Editing a minibinder against the ATP synthase epsilon chain

The binder covers a two-part surface on the ATP synthase epsilon chain from Thermodesulfobacteriota. One part is a face of beta strands, where small and nonpolar side chains lie among lysines and arginines. The other is the largely helical stretch near the C-terminus.

Target sequence: MRLKILVPAGLFLDRPVDKILAESTQGGFCLLPKHIDMASALAPGILTYVAGGEPHHLALNGGVLVKKGDAVRISSRAAVAGGLGELEAQVLRMQKEAAEAENSARKAVAKLEAGFVRTLIKVETA

Starting minibinder, 75 residues: MIYELEFKNGNTVKAKKLGILYPDIGVIFYKKLEDGSEIDLYLFRNDDNPDEYTLIIPLFGKLKFFVVVKVERID

Predicted complex (target, then binder):
């Protein structure tokens, strides 16, 4: 299974992996090579992957994960590698910022009169 | 940089690009709404149909999926 992680600055990671543990907005989940195809909204949190028999940890600032066959592709606004203890403070800050941003986005979408959101609704129902 | 994303039904949206398009993955776009909030748009390459992209927009813990047929810089 091959994991690719894209951030704005560039390709953060591209390597073969045996297992991925990720945090979705709906809770934690595990990907093995035989897992069915899927997409998930990632929460700010720790992604762990196993390669060469060793766990590796990343902090991701949200994003989207897409698995198709053996390919796992992640797009995120930020990724940081490190030890779990080092990453915990990063994740807590990311989680706080995400909660504040989601409250703001809920207010914008609740108006439904924003031209951008209205266009998306038209595309979805067409 | 400002881009126009054309959906399969002919409708379009404009969004700003965040970062560089990667051939095997895609690129992040974002849209700033009137109240200053931002919505992220994740464009992924469709390996089964290279003329199309899958646009994934996370809203309220759910993913909305759209087919984008054209991506064009307009500024």
């Amino acid at each position: 299974m091959r994991l690719k992680i894209l951030v704005p600055a560039g390709l953060f990671l591209d390597r073969p992996v045996d297992k991925i543990l990720a945090e979705s907005t709906q809770g934690g989940f595990c990907l093995l090579p035989k897992h069915i195809d899927m997409a998930s909204a990632l929460a700010p949190g720790i992604l762990t992957y196993v390669a060469g028999g060793e766990p590796h940890h990343l902090a991701l600032n949200g994003g989207v994960l897409v698995k198709k066959g053996d390919a796992v592709r992640i797009s995120s606004r930020a990724a940081v590698a490190g030890g779990l203890g080092e990453l915990e403070a990063q994740v807590l800050r990311m989680q706080k910022e995400a909660a504040e941003a989601e409250n703001s986005a809920r207010k914008a979408v609740a108006k439904l009169e924003a031209g951008f959101v209205r266009t998306l609704i038209k595309v979805e129902t067409a | 940089m400002i881009y126009e994303l054309e959906f399969k039904n002919g409708n379009t949206v404009k969004a700003k690009k965040l970062g560089i398009l990667y051939p095997d993955i895609g690129v992040i776009f974002y849209k700033k709404l009137e109240d200053g909030s931002e919505i992220d748009l994740y464009l992924f390459r469709n390996d089964d149909n290279p003329d199309e992209y899958t646009l994934i927009i996370p809203l309220f813990g759910k993913l909305k999926f759209f087919v984008v047929v054209k991506v064009e810089r307009i500024d």

All structures and binding effects described here are computed predictions, and none has been measured. Each trial edits the working design, meaning the best design so far, and is compared with it. Edits always refer to binder residues.

Trial 1 is Y22->F. The loop tyrosine lies against target L6, G10 and L11 and forms a hydrogen bond to the L11 backbone. The variant has lower predicted affinity than the working design and is dropped. Phenylalanine still reaches target L6 and L11, but the hydrogen bond and the G10 contact are gone. A wholly nonpolar ring may suit this loop poorly.

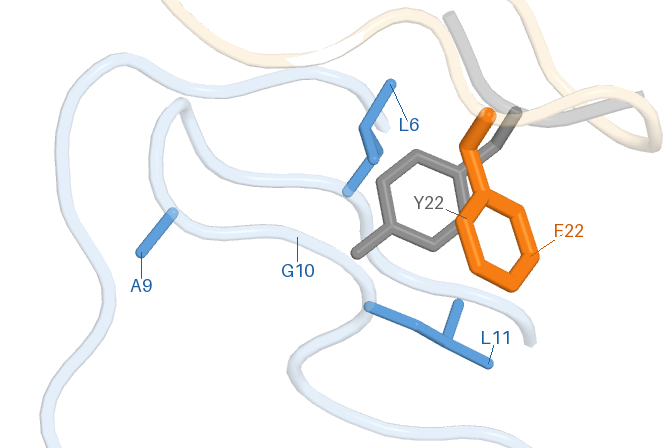
Y22->F beside target L6, A9, G10 and L11, with the old side chain in gray, the new one in orange and target residues in blue. In every panel, a dashed line is a polar contact in that particular model; a bond that most other predictions lack is treated as absent in the text.

Trial 2, Y22->E, replaces the same tyrosine at target L6, G10 and L11 with an acid. The edit makes predicted binding stronger and enters the working design. Glutamate touches target L6 and L11, also without the hydrogen bond, so that bond appears dispensable. Its charge may be favorable near the target's basic strand face, although no new salt bridge appears.

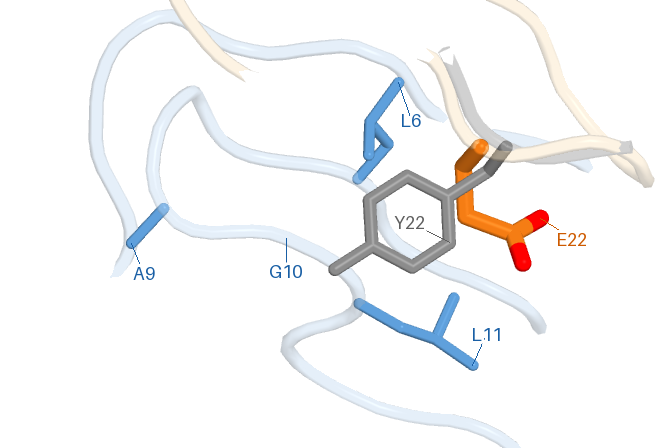
Y22->E beside target L6, A9, G10 and L11.

Trial 3 combines N9->W, L18->W and L33->V. Loop residue N9 touches target V123 and A126, L18 in strand 2 meets target P8 and R77, and L33 in strand 3 grazes target A108 and F116. Predicted binding with these edits worsens sharply, and they are dropped. W9 only brushes target L120, W18 keeps the leucine's partners, and V33 rests on target A108. The binder shifts, and its V13 leaves target F116 and T119. Added bulk may be responsible, but no single edit can be blamed.

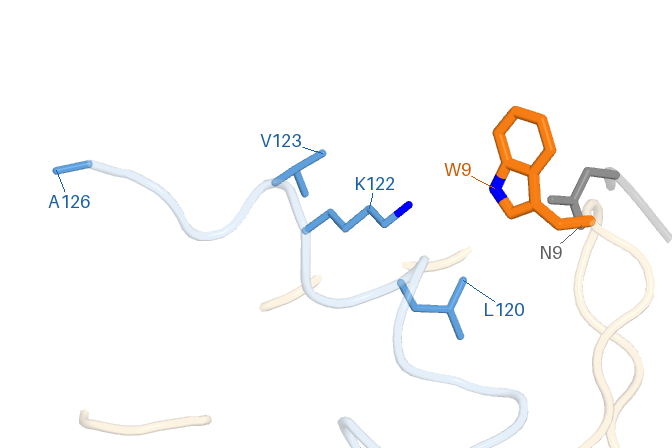
N9->W with target L120, K122, V123 and A126.

Trial 4 is G26->F, at a strand 3 glycine in faint contact with target L6. With this edit, the binder is expected to grip the target far worse, so glycine stays. The ring only skims target L6 and S75, while binder D24 loses its backbone hydrogen bond to target R73. A large side chain here probably disturbs its neighbors.

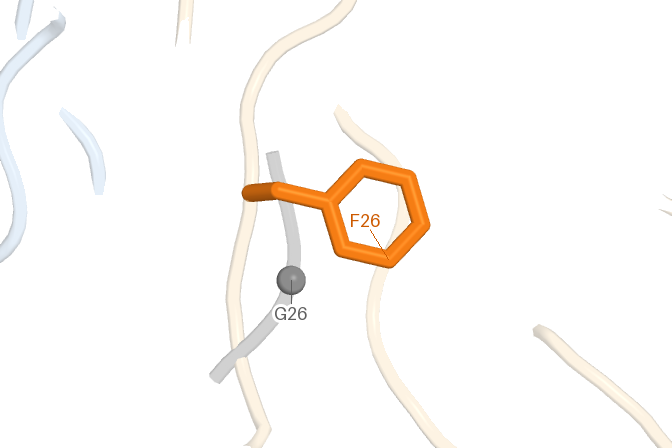
G26->F, with no target residue near enough to be drawn.

Trial 5 is F66->K. This strand 6 ring sits against target L120, V123 and E124 in the last helix. The variant's predicted affinity is far lower, and it is discarded. It cannot be placed reliably on the target, so its contacts are unknown. Lysine is probably a poor substitute for a ring covering leucine and valine, even with a glutamate nearby.

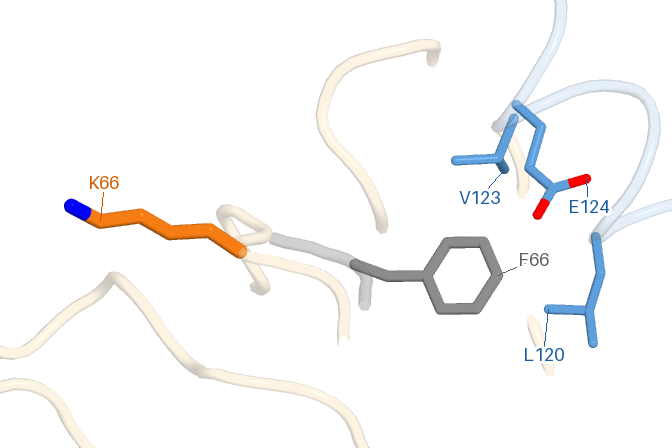
F66->K, laid onto the earlier design's pose, with target L120, V123 and E124.

Trial 6, F44->S, changes a strand 4 ring that covers target V64, V66, R73 and S75. The edit makes predicted binding much weaker and is not kept. Here too, the binder's position is uncertain. Serine is likely too small and polar to cover the target's valines.

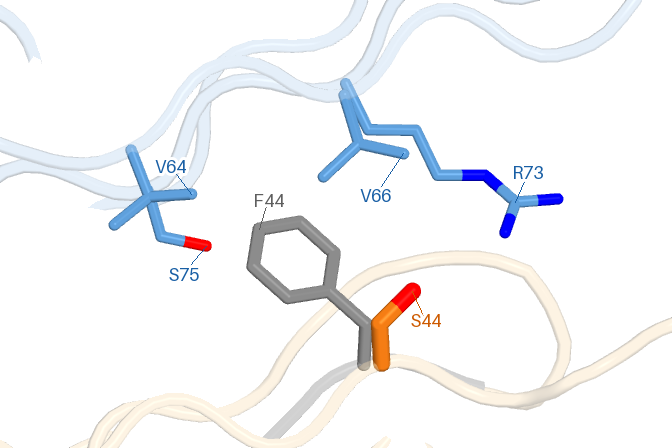
F44->S with target V64, V66, R73 and S75.

Trial 7 is Y42->Q, also in strand 4, where tyrosine lies over target G63, V64 and S75. Modelled binding with glutamine worsens greatly, so tyrosine stays. Q42 reaches target V64 and S75 but not G63, and binder F7 and V13 lose contacts with the last helix. The ring may help seat the binder so that it meets both parts of the surface.

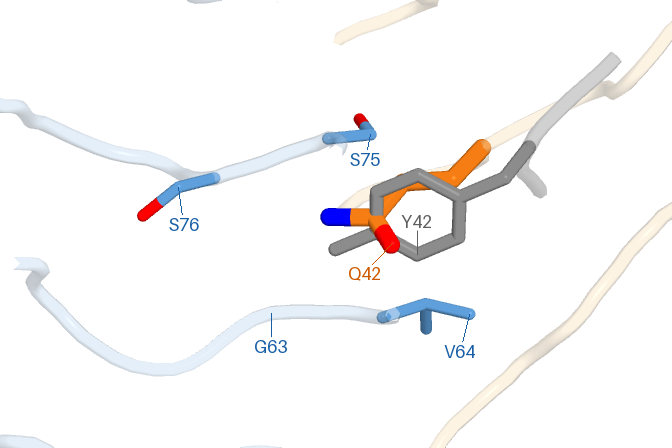
Y42->Q with target G63, V64, S75 and S76.

Trial 8, V27->A, trims a strand 3 residue that only grazes target L6. With alanine, the binder is predicted to grip the target better, and the edit joins Y22->E in the working design. A27 itself remains marginal to the interface, but binder I20 now meets target A9 and G10, and binder I28 meets target S75, while some other contacts lapse. The benefit seems indirect, perhaps from letting the strand and the preceding loop settle differently.

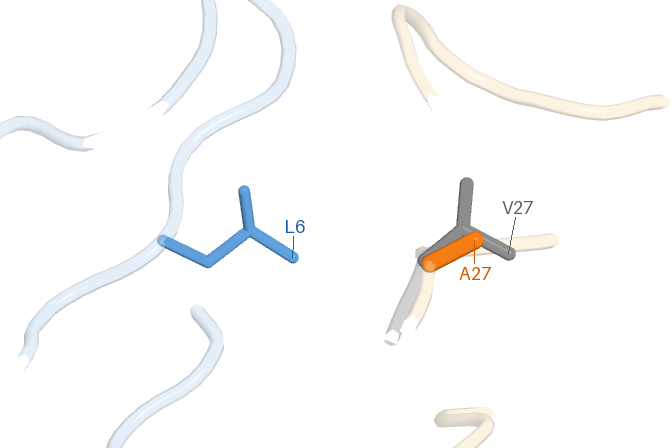
V27->A beside target L6.

Trial 9 is D48->F, at a loop aspartate that forms a salt bridge with target K68. The variant has lower computed affinity and is set aside. Phenylalanine lies against that lysine but cannot pair with its charge, which probably accounts for the loss.

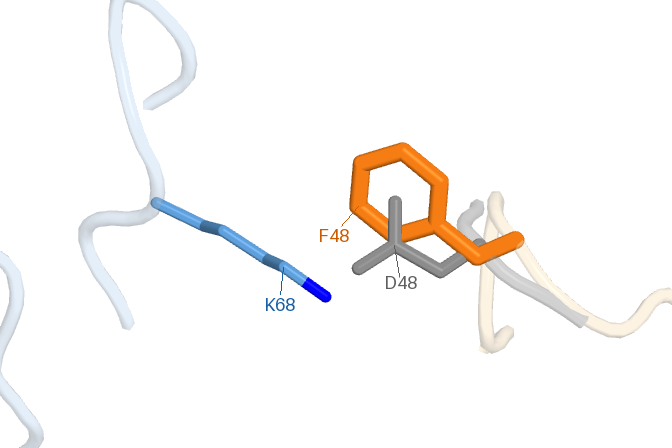
D48->F beside target K68.

Trial 10, I25->V, shortens a strand 3 side chain touching target K4, L6 and R73. The edit makes essentially no difference to predicted binding, and isoleucine stays. Valine reaches the same residues, suggesting that the extra carbon contributes little.

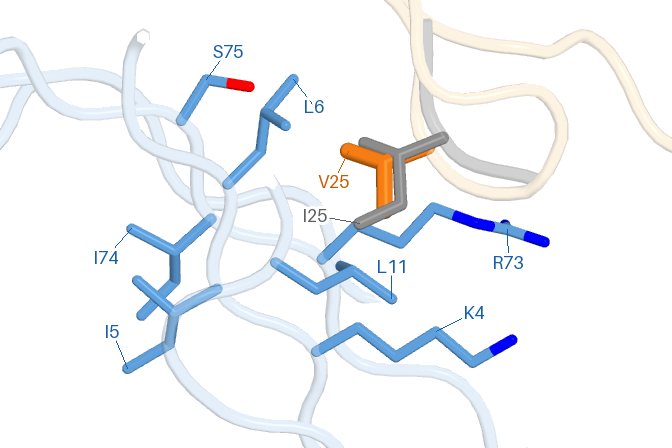
I25->V among target residues including K4, L6 and R73.

Trial 11 combines L18->Y, L33->V and I57->V. L18 touches target P8 and R77, L33 brushes target F116, and I57 in strand 5 rests on target L120. Predicted binding with this set worsens greatly, and none of it is kept. Y18 stays on target P8 and forms a hydrogen bond to R77, V33 meets target L112, and V57 has no lasting partner. Binder I20 also loses its backbone hydrogen bond to target P8. Reduced cover of target L120 may matter, but the edits' effects cannot be separated.

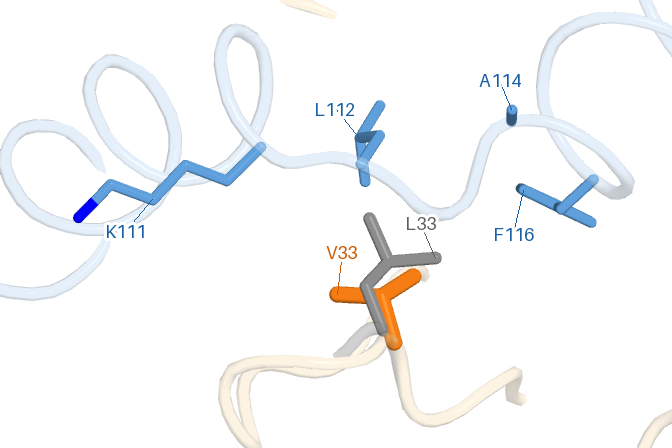
L33->V with target K111, L112, A114 and F116.

Trial 12 combines S37->W, D40->Y and L63->F. In strand 4, S37 has no persistent partner in the working design, while D40 lies against target R77 and forms a salt bridge with it. L63 in strand 6 covers target A39, S40 and A41. With these edits, the binder is expected to grip far worse, and they are dropped. W37 reaches target A105, A108, V109 and V117, F63 keeps the leucine's partners, and Y40 touches target R77 without the salt bridge. The lost charge pair is one possible cause, and the added contacts do not rescue the combination.

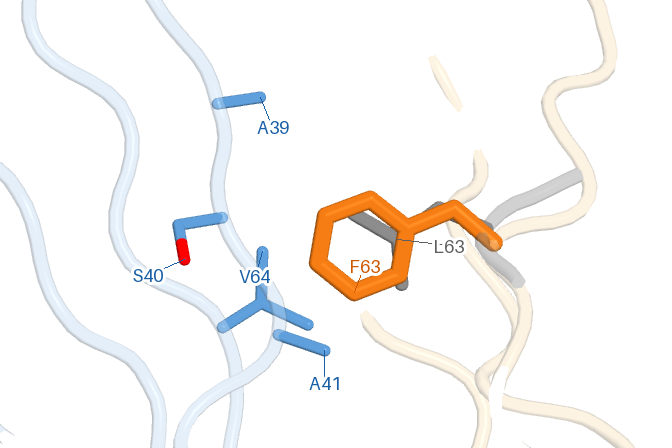
L63->F with target A39, S40, A41 and V64.

Trial 13 is I20->P. This loop isoleucine touches target A9 and G10, and its backbone forms a hydrogen bond with that of target P8. The variant's predicted affinity is similar, so the working design is unchanged. Proline, which lacks a backbone NH, loses the hydrogen bond and touches only target G10. Its rigidity, or new contacts elsewhere, may offset the loss.

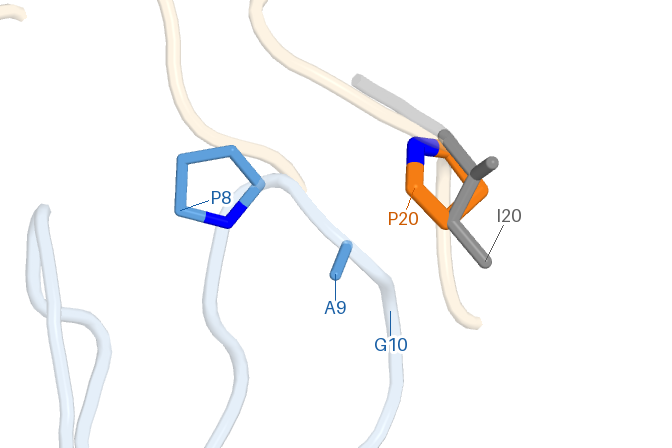
I20->P beside target P8, A9 and G10.

Trial 14, T12->K, alters a strand 2 residue that hardly reaches target T119. The edit leaves modelled binding about the same and is not adopted. Despite some new contacts elsewhere, lysine is just as peripheral as threonine, which probably explains the tolerance.

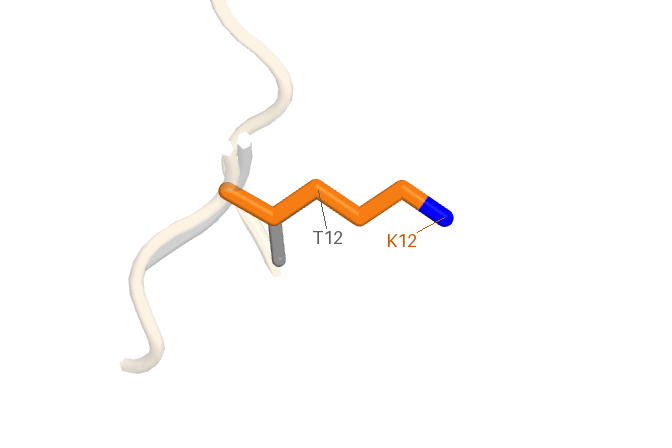
T12->K, with no target residue close enough to be shown.

Trial 15 is D24->Y, at a loop aspartate paired with target K4 in a salt bridge. Predicted binding with tyrosine worsens sharply, so aspartate stays. Y24 finds no stable partner, and binder I20 and E22 lose contact with target A9 and L6, respectively. The charge pair likely anchors this loop.

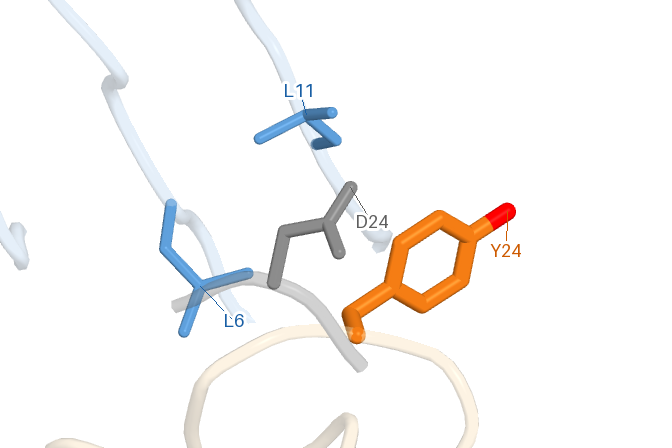
D24->Y, with the old binder laid onto the new pose, near target L6 and L11.

Trial 16, I20->R, returns to the isoleucine beside target P8, A9 and G10. With arginine, the binder is predicted to grip worse, and the edit is dropped. The backbone hydrogen bond to target P8 survives, but the contacts with A9 and G10 do not. Since proline is tolerated without that bond, a compact nonpolar side chain may matter more here.

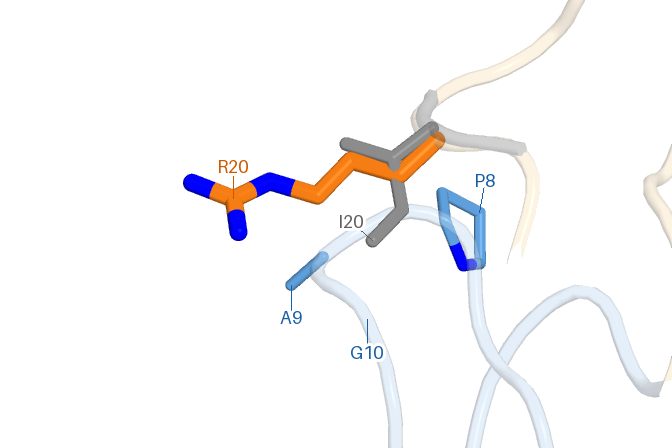
I20->R beside target P8, A9 and G10.

Trial 17 combines three loop edits, I20->P, L21->M and D35->N. I20 meets target P8, A9 and G10, whereas neither L21 nor D35 has a consistent target contact. The variant has higher predicted affinity and becomes the working design. P20 touches target G10, M21 still has no lasting partner, and N35 forms a hydrogen bond to the backbone of target S104. Binder D24 also gains a backbone hydrogen bond to target R73, while binder R45 loses one. Proline alone is neutral, so the gain seems to need one or both of the other edits, possibly acting together with it.

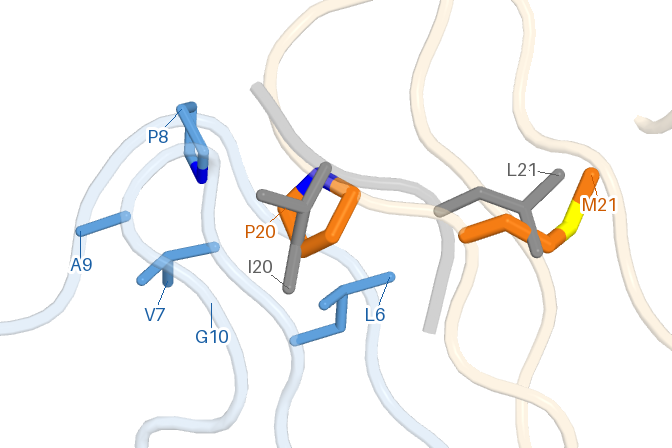
I20->P and L21->M with target L6, V7, P8, A9 and G10.

Trial 18 combines L18->F, E22->R and F65->N. L18 touches target P8 and R77, E22 touches target L6, and F65 in strand 6 rests on target A39. The edits make predicted binding weaker and are not kept. F18 retains the leucine's partners, R22 meets target L6 and L11, and N65 loses its hold on the target. Binder D24 also comes close to the like charge of target D14. The charge reversal or the lost ring could each contribute, but neither is tested alone.

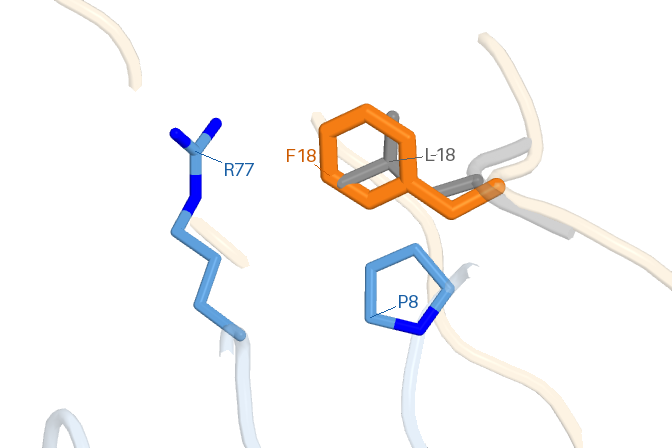
L18->F with target P8 and R77.

The best design overall comes from trial 17 and carries I20->P, L21->M, Y22->E, V27->A and D35->N. Its predicted binding is far better than that of the starting design, and its interface is modelled with confidence.

Final sequence: MIYELEFKNGNTVKAKKLGPMEPDIGAIFYKKLENGSEIDLYLFRNDDNPDEYTLIIPLFGKLKFFVVVKVERID

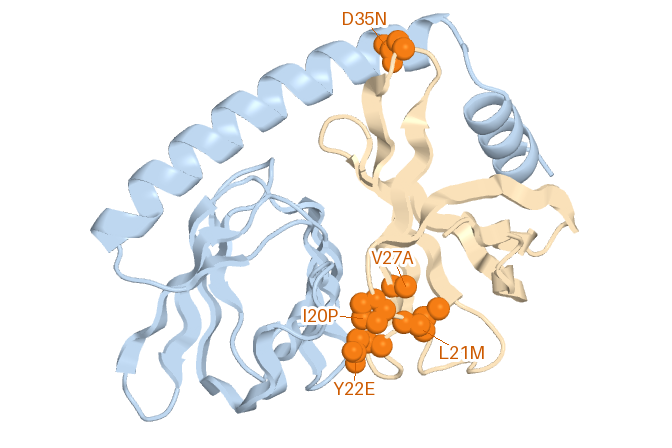
The whole final complex, with the target in pale blue, the binder in pale orange and the side chains that differ from the start as orange spheres.

The predictions favor a binder that lays aromatic side chains on both parts of this surface: Y42 and F44 over the strands around target V64, and F66 against target L120 and V123. A polar or charged replacement at each carries a large predicted cost. Binder F7, V13, I39, L41 and I57 add nonpolar cover from target F116 to V123, though none is tested alone. Acids are favored opposite the target's basic residues, with D24 at target K4, D48 at target K68 and, less certainly, D40 at target R77.

Around these anchors, the predictions favor small residues at binder positions 26 and 27, glutamate at 22, isoleucine or valine at 25, and isoleucine or proline at 20, with proline doing best alongside M21 and N35. They argue against trading a salt bridge for an aromatic ring, placing arginine at 20 or adding bulk at 26. Every combination that introduces larger aromatic side chains is also predicted to bind worse, even where it adds contacts.